User: The target is the large polyvalent protein associated domain-containing protein from Alistipes: MMYSVSTELYEEVVTRLAEAIGGGSYFSGSLTFDREGIECRLTASVIVYRRRESYPEGDRDAIADLVPVWWEFHTTGPEGEMLNDFTFSEVRALF
The starting minibinder is: SNQSQKAALEVVRRWVERLLEARKRGEPDAEEQIRYMKIVLRAAEERAKDPEIKAIIRELLRLLQ

Folding the sequences together gives this model.
């Protein structure tokens, strides 16, 4: 693999995907961001399953699972696109 | 990769079968969940380049209606 996806990069993907999902029940689209000179793009279509959780400030519908119907992860450096070892299962595991 | 995507779609097929069963049983959220699954499957169909992958997605959509 040319580009090894770090734990920190997976955490950034989780943060951005959670923000894009918001309160929704699905997500379909692309997320693009720059990290350490590498342009990262996740294109995904996922179903969002939630479970009600109780907190002192009230109840929330927390994300319980993501079902990926489609995903692509592209990493592009100064000389062009690089292969990478991204798997969506790592993203799921961090939710 | 095509093998990775085929494996993901096999998981999706099991979810589709569960949704159809839930609809048959009259579960209250079944139609809404089917609608969401159709939305994401159509998006995936547009993204897929491999005709075999497209065909698998179209079959799943037919099962849902």
């Amino acid at each position: 693999m040319m580009y090894s996806v770090s734990t920190e990069l997976y955490e950034e993907v989780v943060t951005r995907l959670a923000e894009a999902i918001g309160g929704g029940s699905y997500f379909s689209g692309s997320l693009t961001f720059d990290r350490e000179g590498i342009e990262c793009r996740l294109t995904a279509s996922v179903i969002v399953y939630r479970r009600r959780e109780s907190y002192p400030e009230g109840d929330r519908d927390a994300i319980a699972d993501l079902v990926p119907v489609w995903w692509e992860f592209h990493t592009t450096g100064p000389e062009g696109e690089m292969l990478n070892d991204f798997t969506f299962s790592e993203v799921r595991a961090l939710f | 990769s095509n093998q990775s995507q085929k494996a993901a779609l096999e998981v999706v097929r099991r979810w589709v079968e569960r949704l159809l069963e839930a609809r048959k049983r009259g579960e209250p959220d079944a139609e809404e969940q089917i609608r969401y699954m159709k939305i994401v499957l159509r998006a995936a169909e547009e993204r897929a380049k491999d005709p075999e992958i497209k065909a698998i997605i179209r079959e799943l959509l037919r099962l849902l209606q």
Where do they meet?

Advisor: Mainly on the target's strands. The binder's first helix lies against target Tyr49, Val67, Val69 and Trp70, while its second covers a patch running from target Tyr26 across Ser45 and Ile47 to Trp70. These structures and all the outcomes are computed predictions, with no binding measurements behind them.

Each step edits the parent sequence, meaning the best binder so far, and is compared with it.

User: Does Ala43 to Thr make this a better binder?

Advisor: No, a far worse one is predicted. Ala43, in the second helix, only grazes target Ser28 and Ser45. With threonine, the binder has no reliable placement. Its branched side chain may crowd the serines, and it also suits a helix less well.

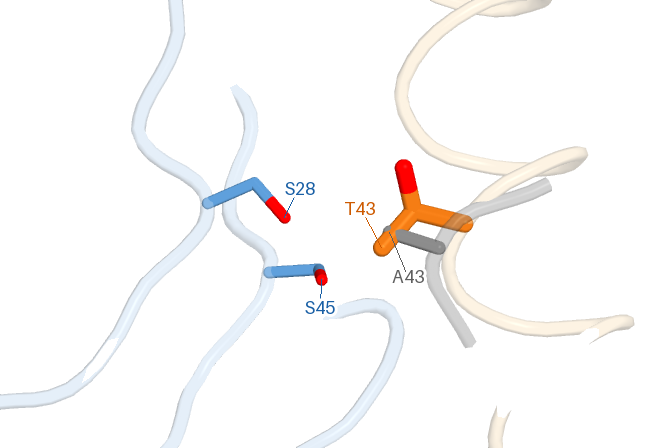
Ala43 to Thr, with the old side chain in gray, the new one in orange and target Ser28 and Ser45 in blue. Here and below, any dashes link polar atoms that lie close in one sampled model; some don't hold up in repeat predictions, and the text doesn't count them.

User: Explain briefly how Tyr36 to Trp changes binding.

Advisor: It sharply erodes predicted binding. Tyr36, in the second helix, rests against target Ser25 and Tyr26, and the variant yields no trustworthy complex. Tryptophan is also aromatic, so ring shape or tyrosine's hydroxyl may matter.

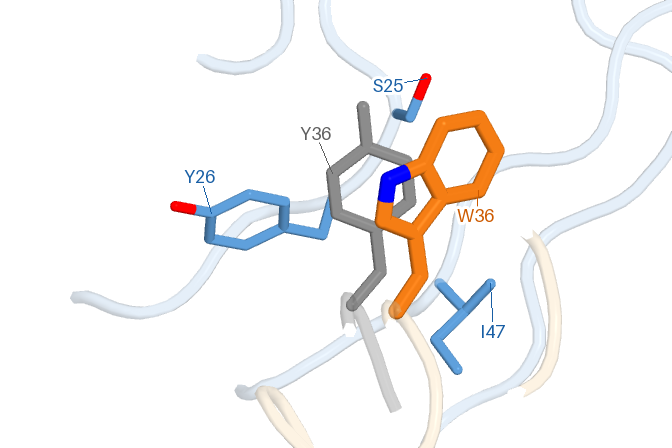
Tyr36 to Trp beside target Ser25, Tyr26 and Ile47.

User: How would you sort Ile39 to Met: stronger binder, weaker binder or no change?

Advisor: A much weaker binder, as modelled. Ile39 leans on target Tyr26 from the second helix, and methionine leaves the docking uncertain. A flexible chain may support that ring less well than compact isoleucine.

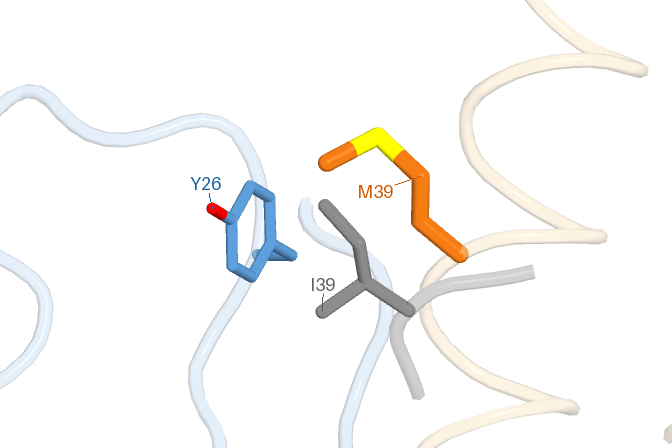
Ile39 to Met beside target Tyr26.

User: Is combining Gln5 to Trp, Val40 to Gln and Ala44 to Trp deleterious?

Advisor: Yes, it is predicted to be severely deleterious. Binder Gln5 and Ala44 meet target Trp70 from different helices, while binder Val40 nestles among target Tyr26, Ser45, Ile47 and Val69. No dependable arrangement remains. Burying a polar amide or adding bulky rings could each be responsible.

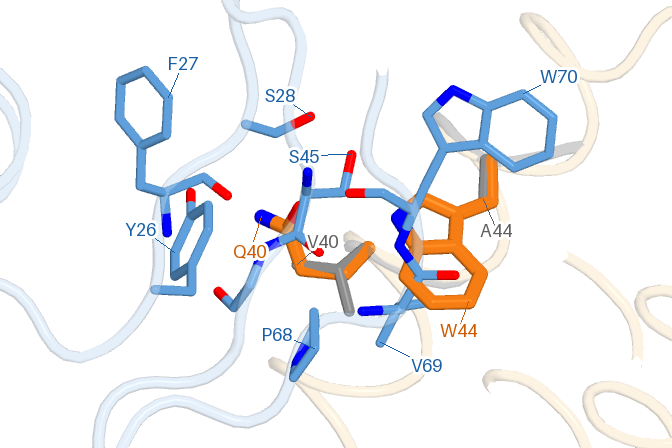
Val40 to Gln and Ala44 to Trp, overlaid on the parent's pose near target Tyr26, Ser45, Val69 and Trp70.

User: Do Ile39 to Gly, Ala43 to Tyr and Arg47 to His improve the binder?

Advisor: No, the prediction is far worse, with no clear binding position. All lie in the second helix, where Arg47 contacts target Thr43 and Trp70. Glycine removes the side chain that meets target Tyr26 and may loosen the helix, but this step cannot apportion blame.

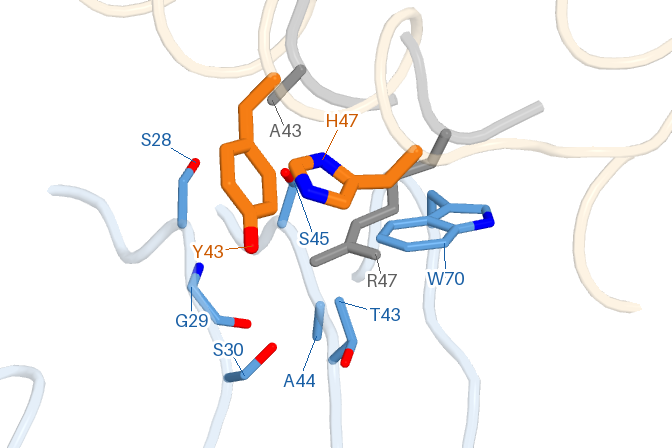
Ala43 to Tyr and Arg47 to His near target Ser28, Thr43, Ser45 and Trp70.

User: What does Ala43 to Tyr do alone?

Advisor: It greatly erodes modelled binding. The light contact with target Ser28 and Ser45 gives way to an uncertain complex, so this edit could by itself account for the previous result. Since threonine also fails, space here seems tight.

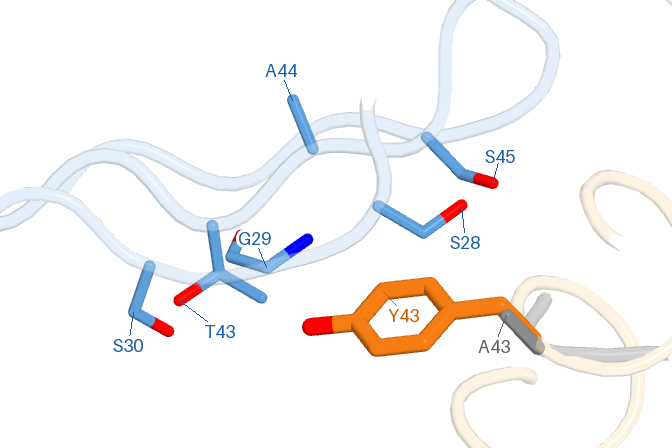
Ala43 to Tyr near target Ser28, Ser30, Thr43 and Ser45.

User: Stronger, weaker or unchanged with Val12 to Leu?

Advisor: Far weaker, by prediction. Val12, in the first helix, sits against target Val69, and the leucine variant finds no convincing fit. Both are hydrophobic, so leucine's longer reach may be the problem.

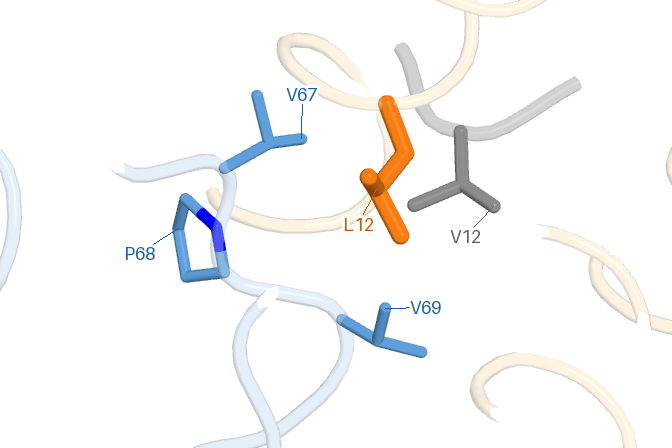
Val12 to Leu beside target Val67, Pro68 and Val69.

User: Are Gln5 to Tyr, Ala44 to Met and Arg47 to His together harmful to binding?

Advisor: Yes, the expected harm is large. The original residues all touch target Trp70, and their replacements leave the binder's position unresolved. Reshaping that ring's surroundings may crowd it, though no edit is isolated.

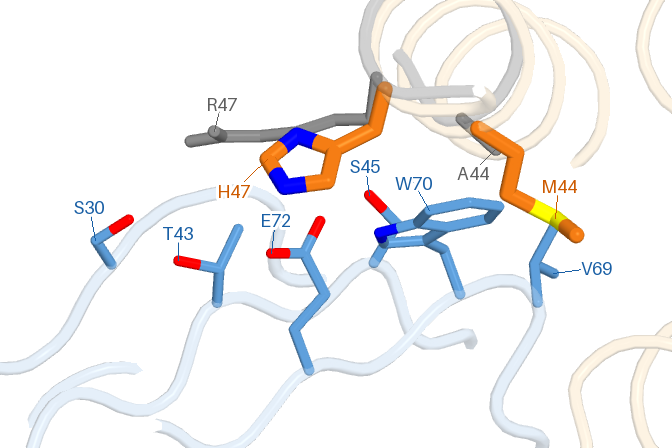
Ala44 to Met and Arg47 to His, overlaid on the parent's pose near target Thr43, Val69 and Trp70.

User: Does Tyr36 to Lys make a better binder?

Advisor: No, a far worse one is expected. The parent's contact with target Ser25 and Tyr26 gives way to an unreliable complex. Flexible, charged lysine probably cannot replace a flat ring, and the tryptophan result suggests that not just any ring will do.

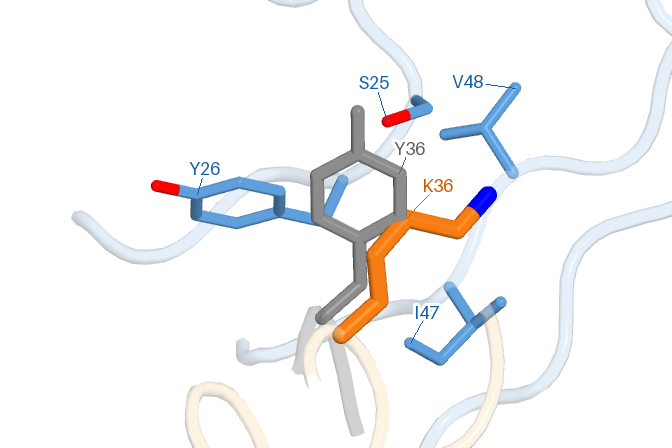
Tyr36 to Lys near target Ser25, Tyr26 and Ile47.

User: How does Ala48 to Val change binding?

Advisor: It erodes computed binding badly. Ala48, in the loop after the second helix, touches target Trp70, and so does valine. The contacts don't explain the loss, though extra bulk might strain the loop.

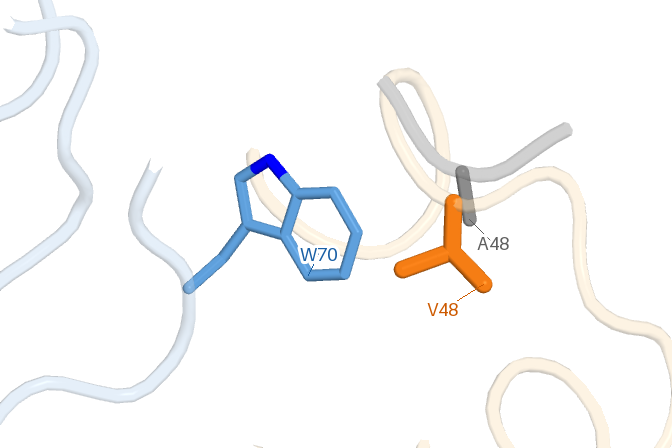
Ala48 to Val beside target Trp70.

User: Sort Val12 to Glu, Trp15 to Met and Glu52 to Asp, taken together: stronger, weaker or no change?

Advisor: Much weaker in the prediction, with no settled placement. In the first helix, Val12 meets target Val69 and Trp15 covers target Tyr49 and Val67. Glu52, in the third, has no lasting target contact. A charge against the nonpolar valine is a plausible but unisolated cause.

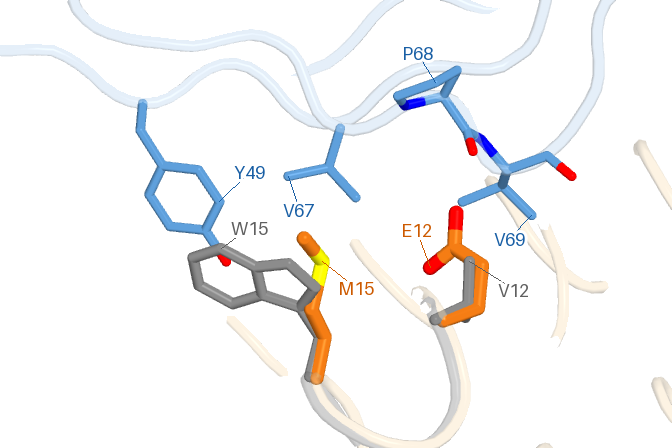
Val12 to Glu and Trp15 to Met, overlaid on the parent's pose near target Tyr49, Val67 and Val69.

User: Is the set Gln5 to Ser, Ala7 to Glu and Trp15 to Tyr deleterious?

Advisor: Yes, strongly so, as modelled. Among these first-helix edits, Tyr15 keeps the contacts with target Tyr49 and Val67, and position 7 makes no consistent contact either way. The shorter Ser5 loses glutamine's hold on target Trp70, which may contribute.

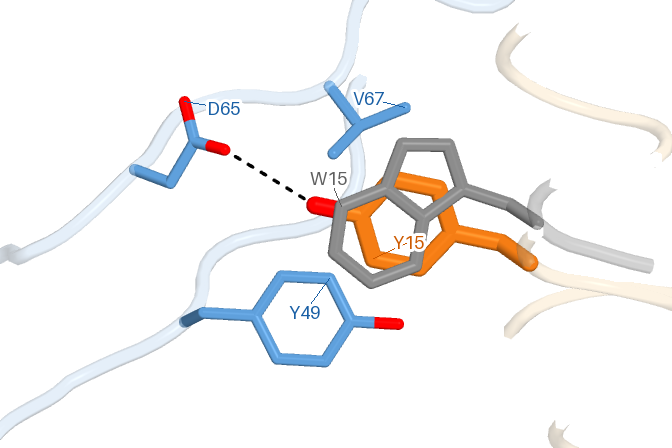
Trp15 to Tyr near target Tyr49, Asp65 and Val67.

User: Is the binder better with Ala44 to Leu?

Advisor: No, it is predicted to be far worse. Ala44 tucks against target Trp70, and with leucine the binder cannot be placed reliably. A small side chain probably lets the second helix approach closely, consistent with the losing combinations that put tryptophan or methionine here.

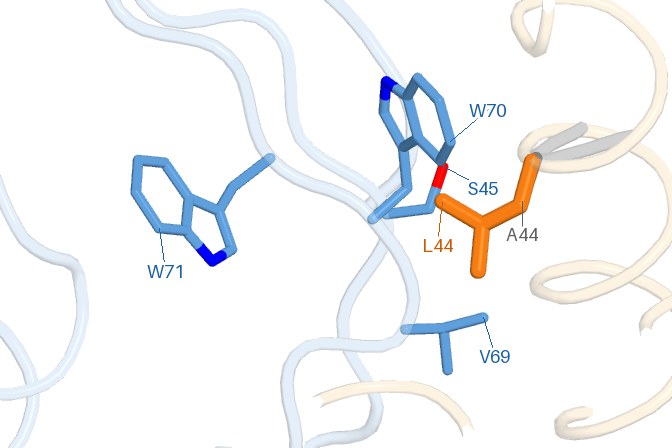
Ala44 to Leu, overlaid on the parent's pose near target Ser45, Val69, Trp70 and Trp71.

User: How does Ser4 to Glu change binding?

Advisor: It boosts predicted binding. Ser4, early in the first helix, only brushes target Trp71. Glutamate lies against that ring, and binder Gln5 and Ala8 gain contact with it too. The longer side chain may offer more packing surface and help seat the helix. Glu4 joins the parent sequence.

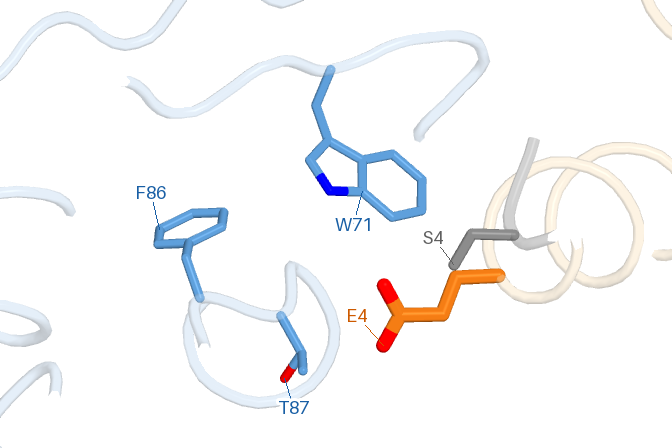
Ser4 to Glu near target Trp71, Phe86 and Thr87.

User: Which bin fits Glu4 to Leu with Arg18 to Met and Arg47 to His: stronger, weaker or unchanged?

Advisor: Far weaker than the new parent, by prediction. Binder Glu4 meets target Trp71, binder Arg47 meets target Thr43 and Trp70, and Arg18 in the first helix has no stable target contact. The variant's docking is uncertain. Losing glutamate may matter, but the edits' effects cannot be separated.

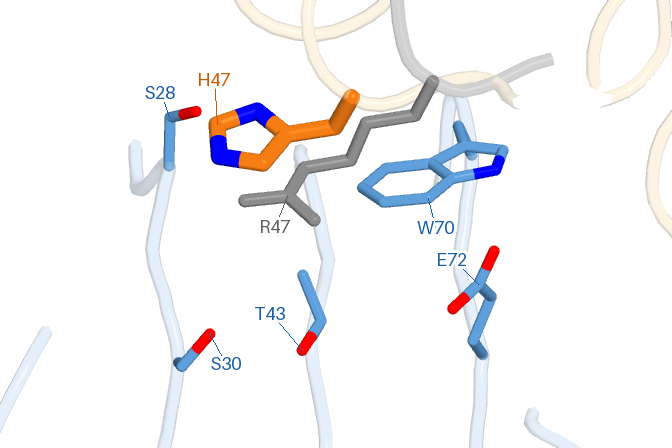
Arg47 to His near target Ser28, Thr43, Trp70 and Glu72.

User: Are Arg14 to Val, Trp15 to Val and Arg47 to His deleterious together?

Advisor: No, they are predicted to be advantageous. Position 14, in the first helix, has no persistent target contact before or after. Binder Val15 gives up target Val67 and only skims Tyr49, while binder His47 retains target Thr43 and Trp70.

These contacts don't explain the gain. Histidine's ring may suit the target tryptophan, but it also appears in losing combinations, so no single edit earns the credit. All three enter the parent sequence.

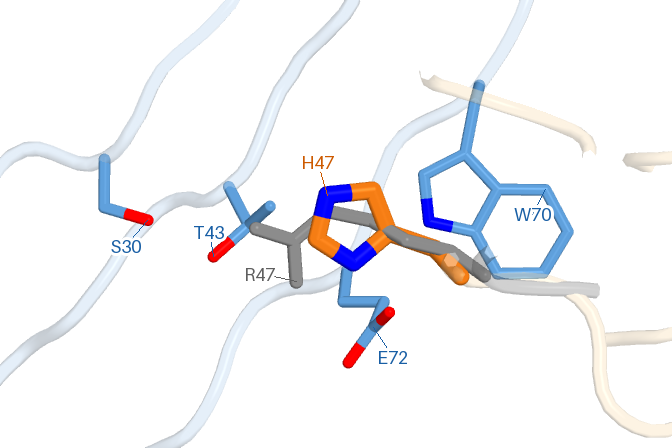
Arg47 to His near target Ser30, Thr43, Trp70 and Glu72.

User: Does Met37 to Val make it a better binder?

Advisor: No, a worse one, as computed. Either side chain reaches target Ile47 from the second helix. With valine, however, binder Val40 loses target Ile47 while binder Ala44 gains target Val69. The shorter, branched residue may shift the helix into a poorer fit, and the parent keeps Met37.

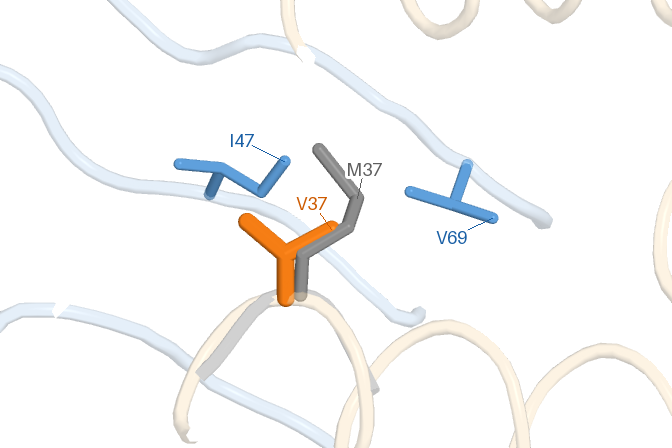
Met37 to Val beside target Ile47 and Val69.

User: Which design ranks best overall?

Advisor: The one carrying Ser4 to Glu, Arg14 to Val, Trp15 to Val and Arg47 to His. It has a confidently modelled interface and is predicted to be far better than the start.

Its sequence is: SNQEQKAALEVVRVVVERLLEARKRGEPDAEEQIRYMKIVLRAAEEHAKDPEIKAIIRELLRLLQ

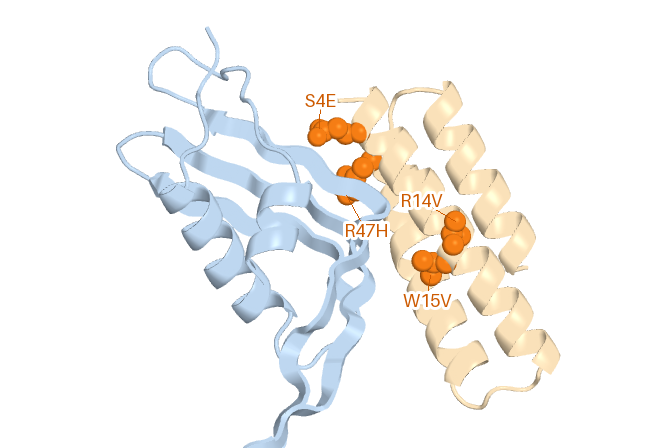
The whole final complex, with the target in pale blue, the binder in pale orange and side chains that differ from the start as orange spheres.

User: What does this target want from a binder?

Advisor: The predictions favor close packing around its aromatic and aliphatic side chains. On the binder's first helix, they favor Glu4 against target Trp71 and Thr87, small Ala8 beside target Trp71, and compact Val12 on target Val69. Binder Gln5 touches target Trp70 and Trp71 and hydrogen-bonds to the backbone of target Val69.

On the second helix, they favor Tyr36 and Ile39 around target Tyr26, with nonpolar Met37, Val40 and Leu41 over the patch formed by target Ile47 and Val69. Binder Ala44, His47 and the loop's Ala48 surround target Trp70. A large ring at binder position 15 appears dispensable, at least alongside Val14 and His47.

The predictions argue against enlarging the binder's alanines at 43, 44 and 48 and, less certainly, against polar residues at 12 and 40. Even swaps that look conservative at 12, 36 and 39 fare badly, suggesting that side-chain shape matters here as much as chemical class.